Interviewer: The target is the uncharacterized Saccharomyces cerevisiae protein YOR238W: MDEKVELILVPCHSIWKSSSHPSDNSVNLGQLPEYWHLAPFQYEGNDHLAFIKHGLTAIKLLLQRFDTATVIFSGSQTKKEAGAISEAQSYYFLFEKLIRYVMSNDNIDVPNFDNELRLLLKEVKNLLSSQNVNVDELFYGGSITTEEFSLDSFDNLIYSIYRFEEVNKKFPQKITIIGFAFKMPRFISCHAKAIDYPQSNITYIGIDPKPANYNQTQLSKYYDDLVQMEDKNALSLFSSDWYATKDRLLTKKRSRNPFNRTAPYAQNIFCKENGKRIEGIEDDEEYFETKIKCKMPWSSPRQ

The starting nanobody, numbered sequentially, is: QLQLVESGGGLVQAGGSLRLSCTASGSDYAMGWFRQGPGKEREFVATISWSGGSTYYADSVKGRFTISRDNAKNTLYLQMNSLKSEDTAVYYCAAGEWYSDLSYDYWGKGTRVTVSS

In silico complex, binder last:
């Protein structure tokens, strides 16, 4: 009946600690920063709430497009202190718990969720109820899955495309990425172009972190710093290393792989025959022109 | 490879003060302090932006602890006042590039703080 044509991609940014228990009688739904393995820069903006907004937005879109979309959470086993659990698998566990919580409770006012997240959770609950959704079918029926080998944002895109093909037996005809708004240029202007994915077929929904109790001056400073640091630490690097095969980006990628995972996508042009990554692409424009442009399964036909 | 070296830990009576230092072998990192108490998971204490312009604190230490940095010396500080027995922990300095797709790259070995009653 239905043909899966849309990839709804959620790049993951941390690992949820499913075993953390509140000292009070509340439930761990990811609402506190201590329920996550956060980096120092992820506290100021309450990034953990943005992670939940990303995943709930993806589930909301899936409920509106159930017959044609697949949600993929994307992220590897990136944190030694968390053990052999991937970012993607931890998101999958959290969102299953959260959706079952919403379906089992009339009062869904979760402490420490901000107003935007509370409204989003209510929207998702209303969709689940009005469509009489079977939660087992939603999570176990193939509409939501994980990609667990990505070590950076380039991997999030290319590996999720191959994961989509692995589960649906076809490449996605359109992609919706749900992530941080400040990261949109690296996904759209760098990654999608670098793999020749048609610009008309990819959409980005951005939801940024939000510091609590900041006045307008503090907010402006925070978001200016975000953009400046995104440019310095990611966008400018990807602009000169399209496939993350060199120096700074390659070193960062290797440091995110403490459990030595190797992606299983044998048809991925960016892997060698033994499954190892291609490294040291000297001329990215030449590589694109000779290996990628108009040659990917998702490329536009030559005209 | 970034090296992080903590110092300033020790034994102090409740209500006292300590100042922790963390010297980095490089710059341009978001940095913060974490701690791990006996039998507990490692928890966030405080973070400061790479420019030094913005700080964030865990609720349990807000008003008592002050994070600061001196980028000329590549040094991060944690001023701990009004110490409580609950503050007894190994304190770790941590660093990562801000929004570079890395979560944490670098950790120090930690410095022990013991608060006696």
């Amino acid at each position: 009946m239905d043909e899966k044509v849309e990839l709804i991609l959620v790049p993951c940014h941390s690992i949820w600690k499913s075993s953390s228990h509140p000292s009070d009688n509340s439930v761990n739904l990811g609402q506190l920063p201590e329920y996550w393995h956060l980096a120092p820069f992820q506290y100021e903006g309450n990034d953990h709430l943005a992670f939940i907004k990303h995943g709930l937005t993806a589930i909301k879109l899936l409920l509106q497009r159930f017959d044609t979309a697949t949600v993929i959470f994307s992220g590897s086993q990136t944190k030694k202190e968390a053990g052999a659990i991937s970012e993607a698998q931890s998101y999958y566990f959290l969102f299953e718990k959260l959706i079952r919580y919403v379906m089992s409770n009339d009062n869904i006012d979760v402490p420490n969720f901000d107003n935007e997240l509370r409204l989003l959770l209510k929207e998702v609950k209303n969709l689940l109820s009005s469509q009489n959704v079977n939660v087992d079918e939603l999570f176990y029926g193939g509409s939501i899955t994980t990609e667990e080998f990505s070590l950076d944002s380039f991997d999030n895109l290319i590996y999720s495309i191959y994961r989509f093909e692995e589960v649906n037996k076809k490449f996605p005809q359109k992609i919706t990425i749900i992530g941080f708004a400040f990261k949109m240029p690296r996904f759209i202007s760098c990654h999608a172009k670098a793999i020749d994915y048609p610009q008309s077929n990819i959409t980005y929904i951005g939801i940024d972190p939000k510091p609590a109790n900041y006045n307008q001056t503090q907010l402006s400073k925070y978001y200016d710093d975000l953009v400046q640091m995104e440019d310095k630490n990611a966008l400018s690097l990807f602009s000169s290393d399209w496939y993350a095969t060199k120096d700074r980006l390659l070193t960062k990628k290797r440091s995110r792989n403490p459990f030595n995972r190797t992606a299983p996508y044998a048809q991925n042009i960016f892997c060698k025959e033994n499954g190892k990554r291609i490294e040291g692409i000297e001329d990215d424009e030449e590589y694109f022109e000779t290996k990628i442009k108009c040659k990917m399964p998702w490329s536009s036909p030559r005209q | 490879q970034l090296q992080l070296v903590e110092s300033g830990g020790g034994l102090v009576q409740a209500g006292g003060s300590l100042r922790l230092s963390c010297t980095a072998s490089g710059s341009d990192y978001a940095m913060g302090w974490f701690r791990q108490g006996p039998g507990k998971e490692r928890e966030f204490v405080a973070t400061i932006s790479w420019s030094g312009g913005s700080t964030y604190y865990a609720d349990s230490v807000k008003g008592r602890f002050t994070i600061s940095r001196d980028n000329a010396k590549n040094t991060l500080y944690l001023q701990m006042n009004s110490l409580k027995s609950e503050d007894t922990a190994v304190y770790y300095c941590a660093a990562g590039e801000w929004y570079s797709d890395l979560s944490y790259d670098y950790w120090g070995k930690g410095t022990r703080v013991t608060v006696s009653s």

Designer: All structures and binding effects here are model predictions, and experiments might show something different.

Interviewer: What do binder replacements T47S, at the edge of CDR2, and S100G, in CDR3, do?

Designer: The variant ties with the starting design in silico, so that remains the parent. Serine keeps contact with target Y43 but loses threonine's hydrogen bond to the P40 backbone. Glycine gives up target N233 and only grazes R256.

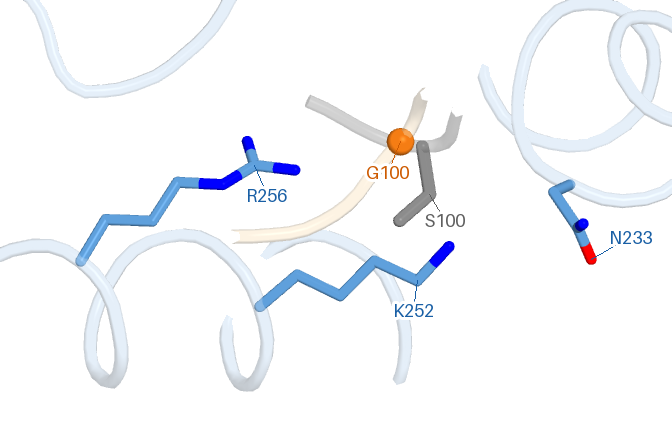
Binder S100G near target N233, K252 and R256, with the old side chain gray, the new orange and target residues blue. Throughout, dashed lines are the polar contacts of just the one model drawn; the discussion ignores those that don't recur across predictions.

Interviewer: What about W98Y in CDR3?

Designer: It outperforms the parent in silico and is carried forward. Tyrosine still lies against target F41 and M229 and keeps the backbone hydrogen bond to N233, while leaving D225. The smaller ring may let its neighbors settle, since binder A30 now meets target P40 and binder Y99 reaches target K183.

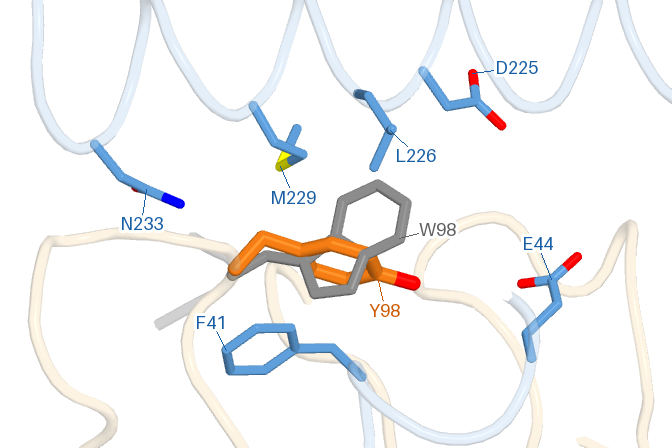
Binder W98Y near target F41, D225, M229 and N233.

Interviewer: And T47S with the CDR3 replacements G96T and Y98W?

Designer: They come out level in silico, and the parent stays. S47 hydrogen-bonds to the target's P40 backbone, T96 reaches target A39 and F41, and W98 lacks the bond to target N233. The other replacements may offset tryptophan's return.

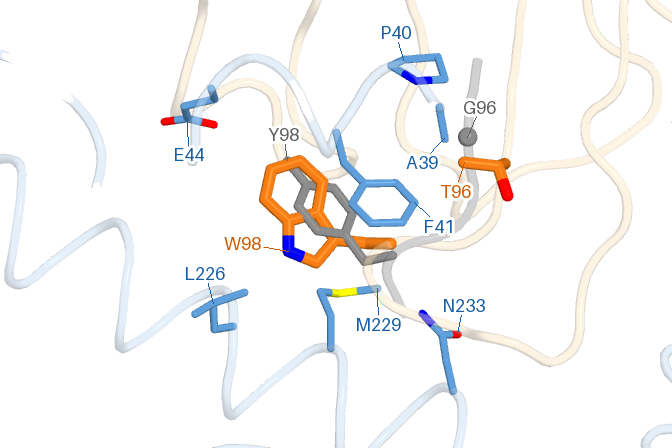
Binder Y98W and G96T near target A39, P40, F41 and M229.

Interviewer: How does T47Y fare with Y98W?

Designer: This pair underperforms in silico and is dropped. Y47 adds target F41 and a hydrogen bond to E44, and W98 spreads onto target Y222 and D225, but binder A30 loses target P40 and F41. Two larger rings may crowd this patch.

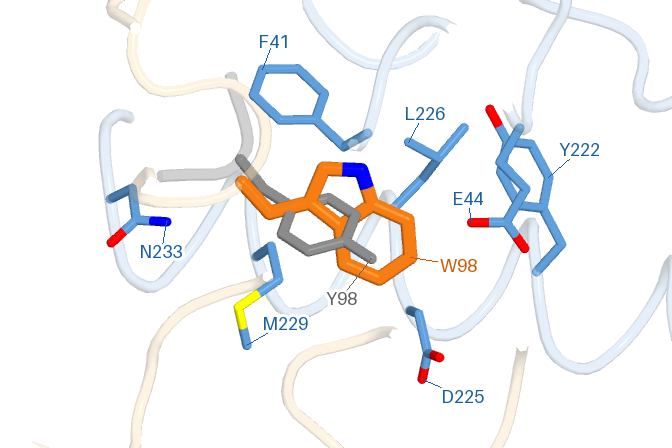
Binder Y98W near target F41, Y222, D225 and M229.

Interviewer: What happens with S54R in CDR2, plus S100Q and S103D in CDR3?

Designer: In silico the variant slightly outperforms, becoming the parent. Where S54 hydrogen-bonds to target E44, the long, positive arginine forms salt bridges with both E44 and D225 and touches Y214 and Y222. Q100 trades target N233 and K252 for a hydrogen bond to R256, and D103 rests against target K79. Charge pairing plausibly helps, though no replacement is isolated.

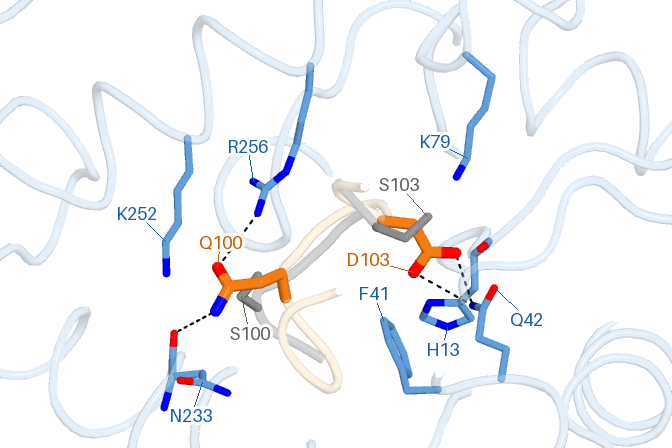
Binder S103D and S100Q near target K79, N233, K252 and R256.

Interviewer: What does Y104L do, late in CDR3?

Designer: It makes little difference in silico and is not kept. Leucine contacts target K252 instead of S255. Binder D103 gains a salt bridge with target R256 while binder E97 loses one with target R248, perhaps an even exchange.

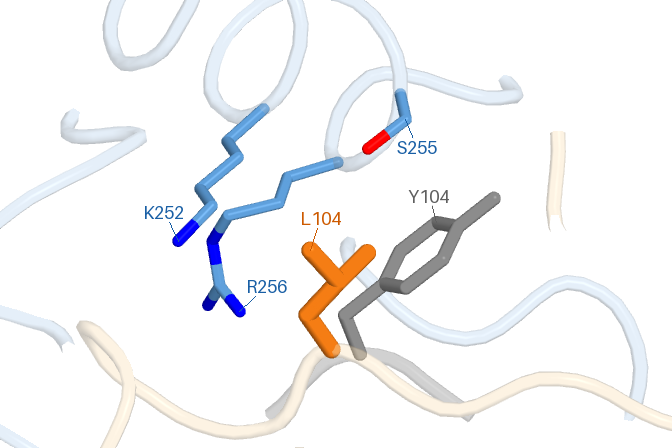
Binder Y104L near target K252, S255 and R256.

Interviewer: And Y104M?

Designer: Methionine matches the parent in silico, so tyrosine stays. Both touch target S255, suggesting that this contact needs no aromatic ring.

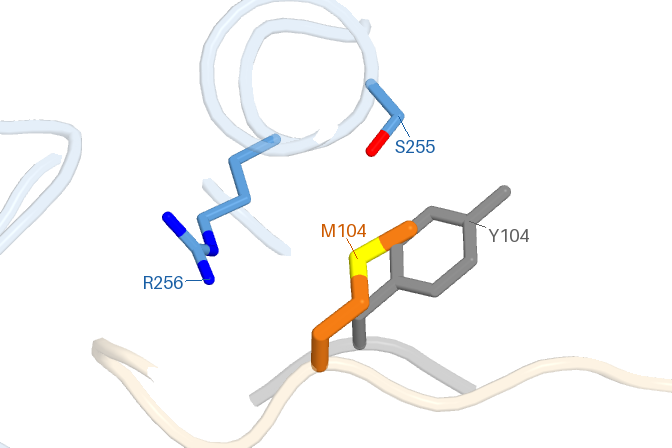
Binder Y104M near target S255 and R256.

Interviewer: Suppose Y98P, Q100S and Y104M come together?

Designer: The result is a tie in silico, leaving the parent unchanged. P98 loses target F41 but retains M229 and the backbone bond to N233. S100 gives up the hydrogen bond to target R256, and M104 keeps target S255.

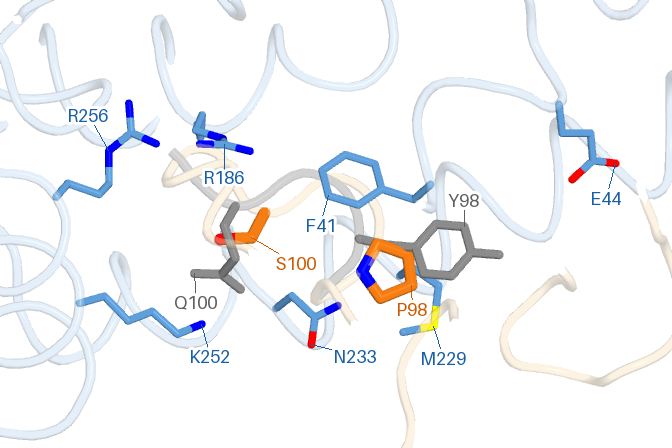
Binder Y98P and Q100S near target F41, M229, N233 and R256.

Interviewer: How about G96A, Q100S and L102T, all in CDR3?

Designer: Together they outperform in silico, giving a new parent. Alanine's methyl group sits against target P40 and F41, which glycine hardly reaches. S100 moves from target R256 to K252. T102 still touches target R256, but loses the backbone bond to it and leucine's contacts with L151 and D152. Filling a small hydrophobic gap may help, but the credit belongs to the set.

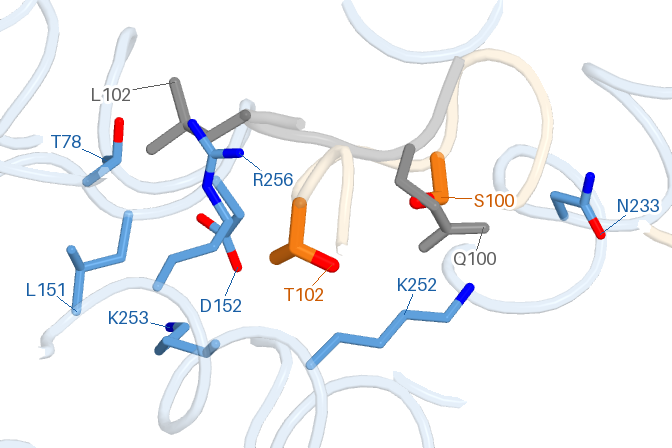
Binder L102T and Q100S near target L151, D152, K252 and R256.

Interviewer: What comes of T47Y, Y98P and Y104L?

Designer: That variant slightly underperforms in silico and is set aside. Y47 again reaches target F41 and E44, P98 preserves tyrosine's contacts, and L104 shifts from target S255 to A39 and P40. Binder F34, R54 and Y56 lose contact with target Y43, D225 and E44 respectively, so added bulk may displace its neighbors.

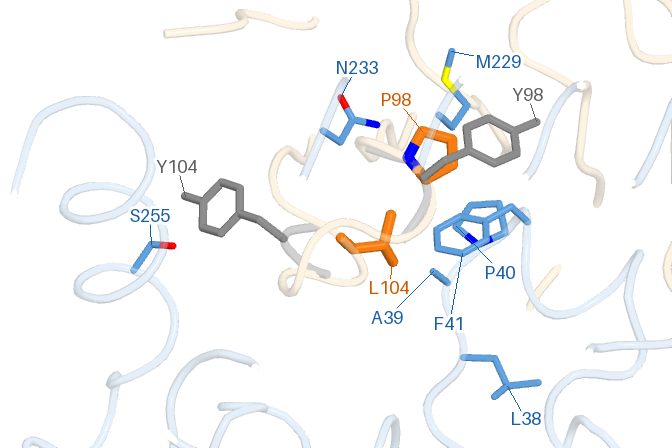
Binder Y98P and Y104L near target A39, P40, F41, M229 and S255.

Interviewer: And Y98P with Y104L, leaving T47 alone?

Designer: The pair draws level with the parent in silico and is not adopted. P98 holds target F41, M229 and N233, while L104 stays on target S255. The comparison points to T47Y as the previous variant's small liability.

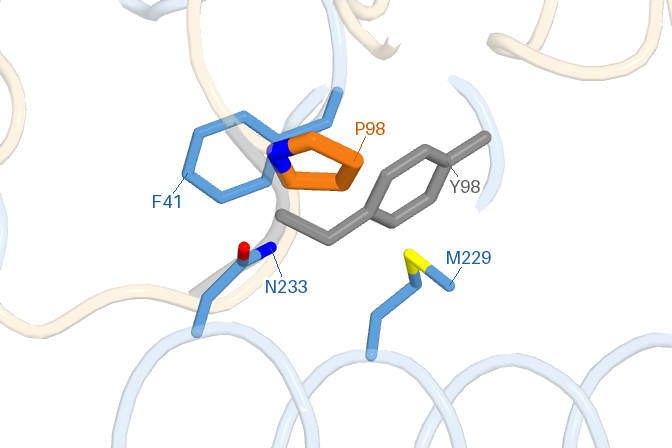
Binder Y98P near target F41, M229 and N233.

Interviewer: What about Y98P with Y106H, at the end of CDR3?

Designer: It underperforms in silico, so the parent stands. P98 keeps the same partners, and neither side chain at binder position 106 steadily touches the target. Elsewhere, binder R54, Y56 and A96 lose contact with target D225, E44 and P40 respectively.

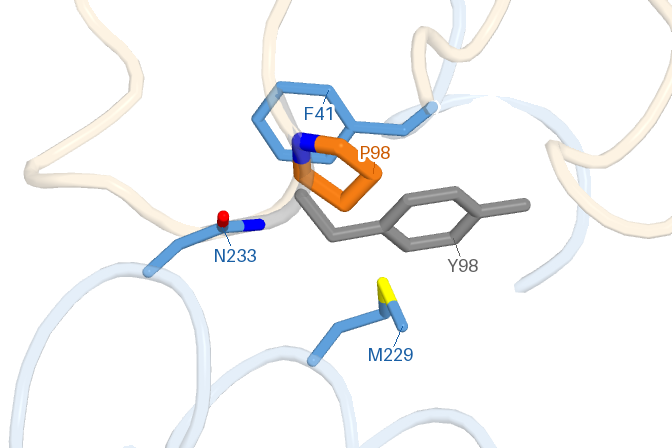
Binder Y98P beside target F41, M229 and N233.

Interviewer: How do Y56F, beside CDR2, and Y99D, in CDR3, fare?

Designer: There is no clear change in silico, and neither is kept. F56 retains target Y43 and E44 without a hydroxyl. D99 abandons tyrosine's largely hydrophobic target pocket, including F41, F180, F182 and L226, and its hydrogen bond to D47. It instead bonds to the target's A234 backbone, close to the like-charged E230. The contacts don't explain why this is tolerated.

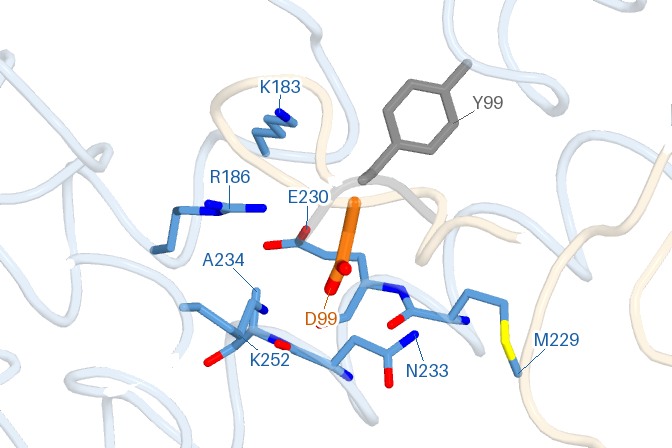
Binder Y99D near target R186, M229, E230, N233 and A234.

Interviewer: And Y98P alone?

Designer: It is on par in silico, so Y98 remains. Proline keeps target F41, M229 and N233. The peripheral contacts lost alongside Y106H disappear here too, which implicates histidine in that setback, for a reason the contacts don't reveal.

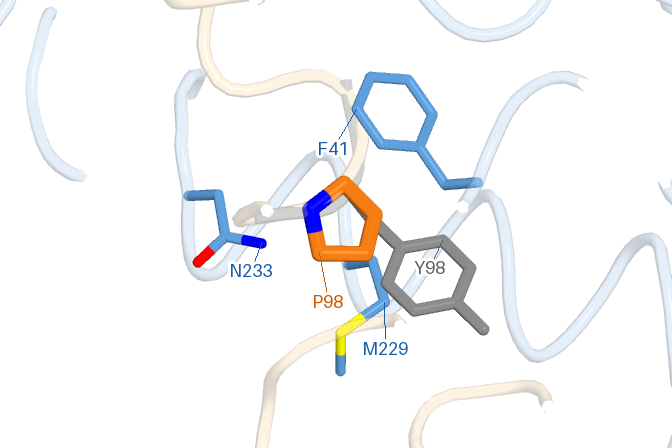
Binder Y98P with target F41, M229 and N233.

Interviewer: Which design is best overall?

Designer: The one carrying S54R, G96A, W98Y, L102T and S103D: QLQLVESGGGLVQAGGSLRLSCTASGSDYAMGWFRQGPGKEREFVATISWSGGRTYYADSVKGRFTISRDNAKNTLYLQMNSLKSEDTAVYYCAAAEYYSDTDYDYWGKGTRVTVSS

It outperforms the start by a wide margin in silico, with moderate confidence in its predicted interface.

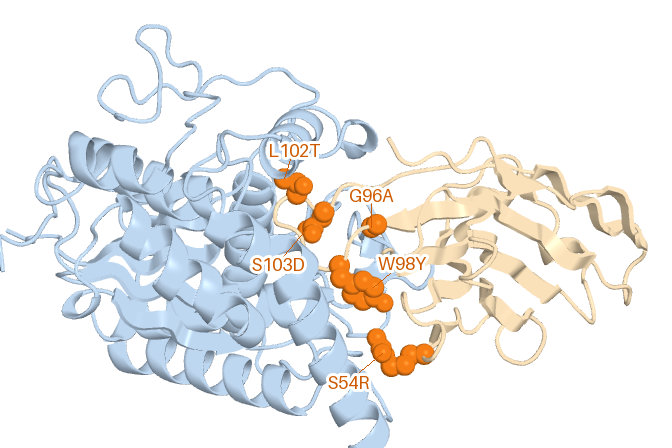
The final complex, with the target pale blue, the binder pale orange and side chains that differ from the start as orange spheres.

Interviewer: What does this target want from a binder?

Designer: The predictions favor closely fitting nonpolar groups around target P40, F41 and M229. At binder position 98, tyrosine is preferred to tryptophan, and proline serves about as well as tyrosine. Compact A96 and T102 are favored as part of a set, as are D103 and a positive R54 between target E44 and D225.

Salt bridges also carry the modelled interface: binder D28, E97, D101 and D105 pair with target K232, R248/K252, R186 and K79. Binder F34, F44 and Y56 surround target Y43 with aromatic rings. Binder Y99 fills a pocket, although aspartate is tolerated alongside Y56F, and position 104 accepts leucine or methionine.

The predictions argue against a bulky tyrosine at binder position 47, tryptophan at 98 and histidine at 106, even though that last position makes no steady contact with the target.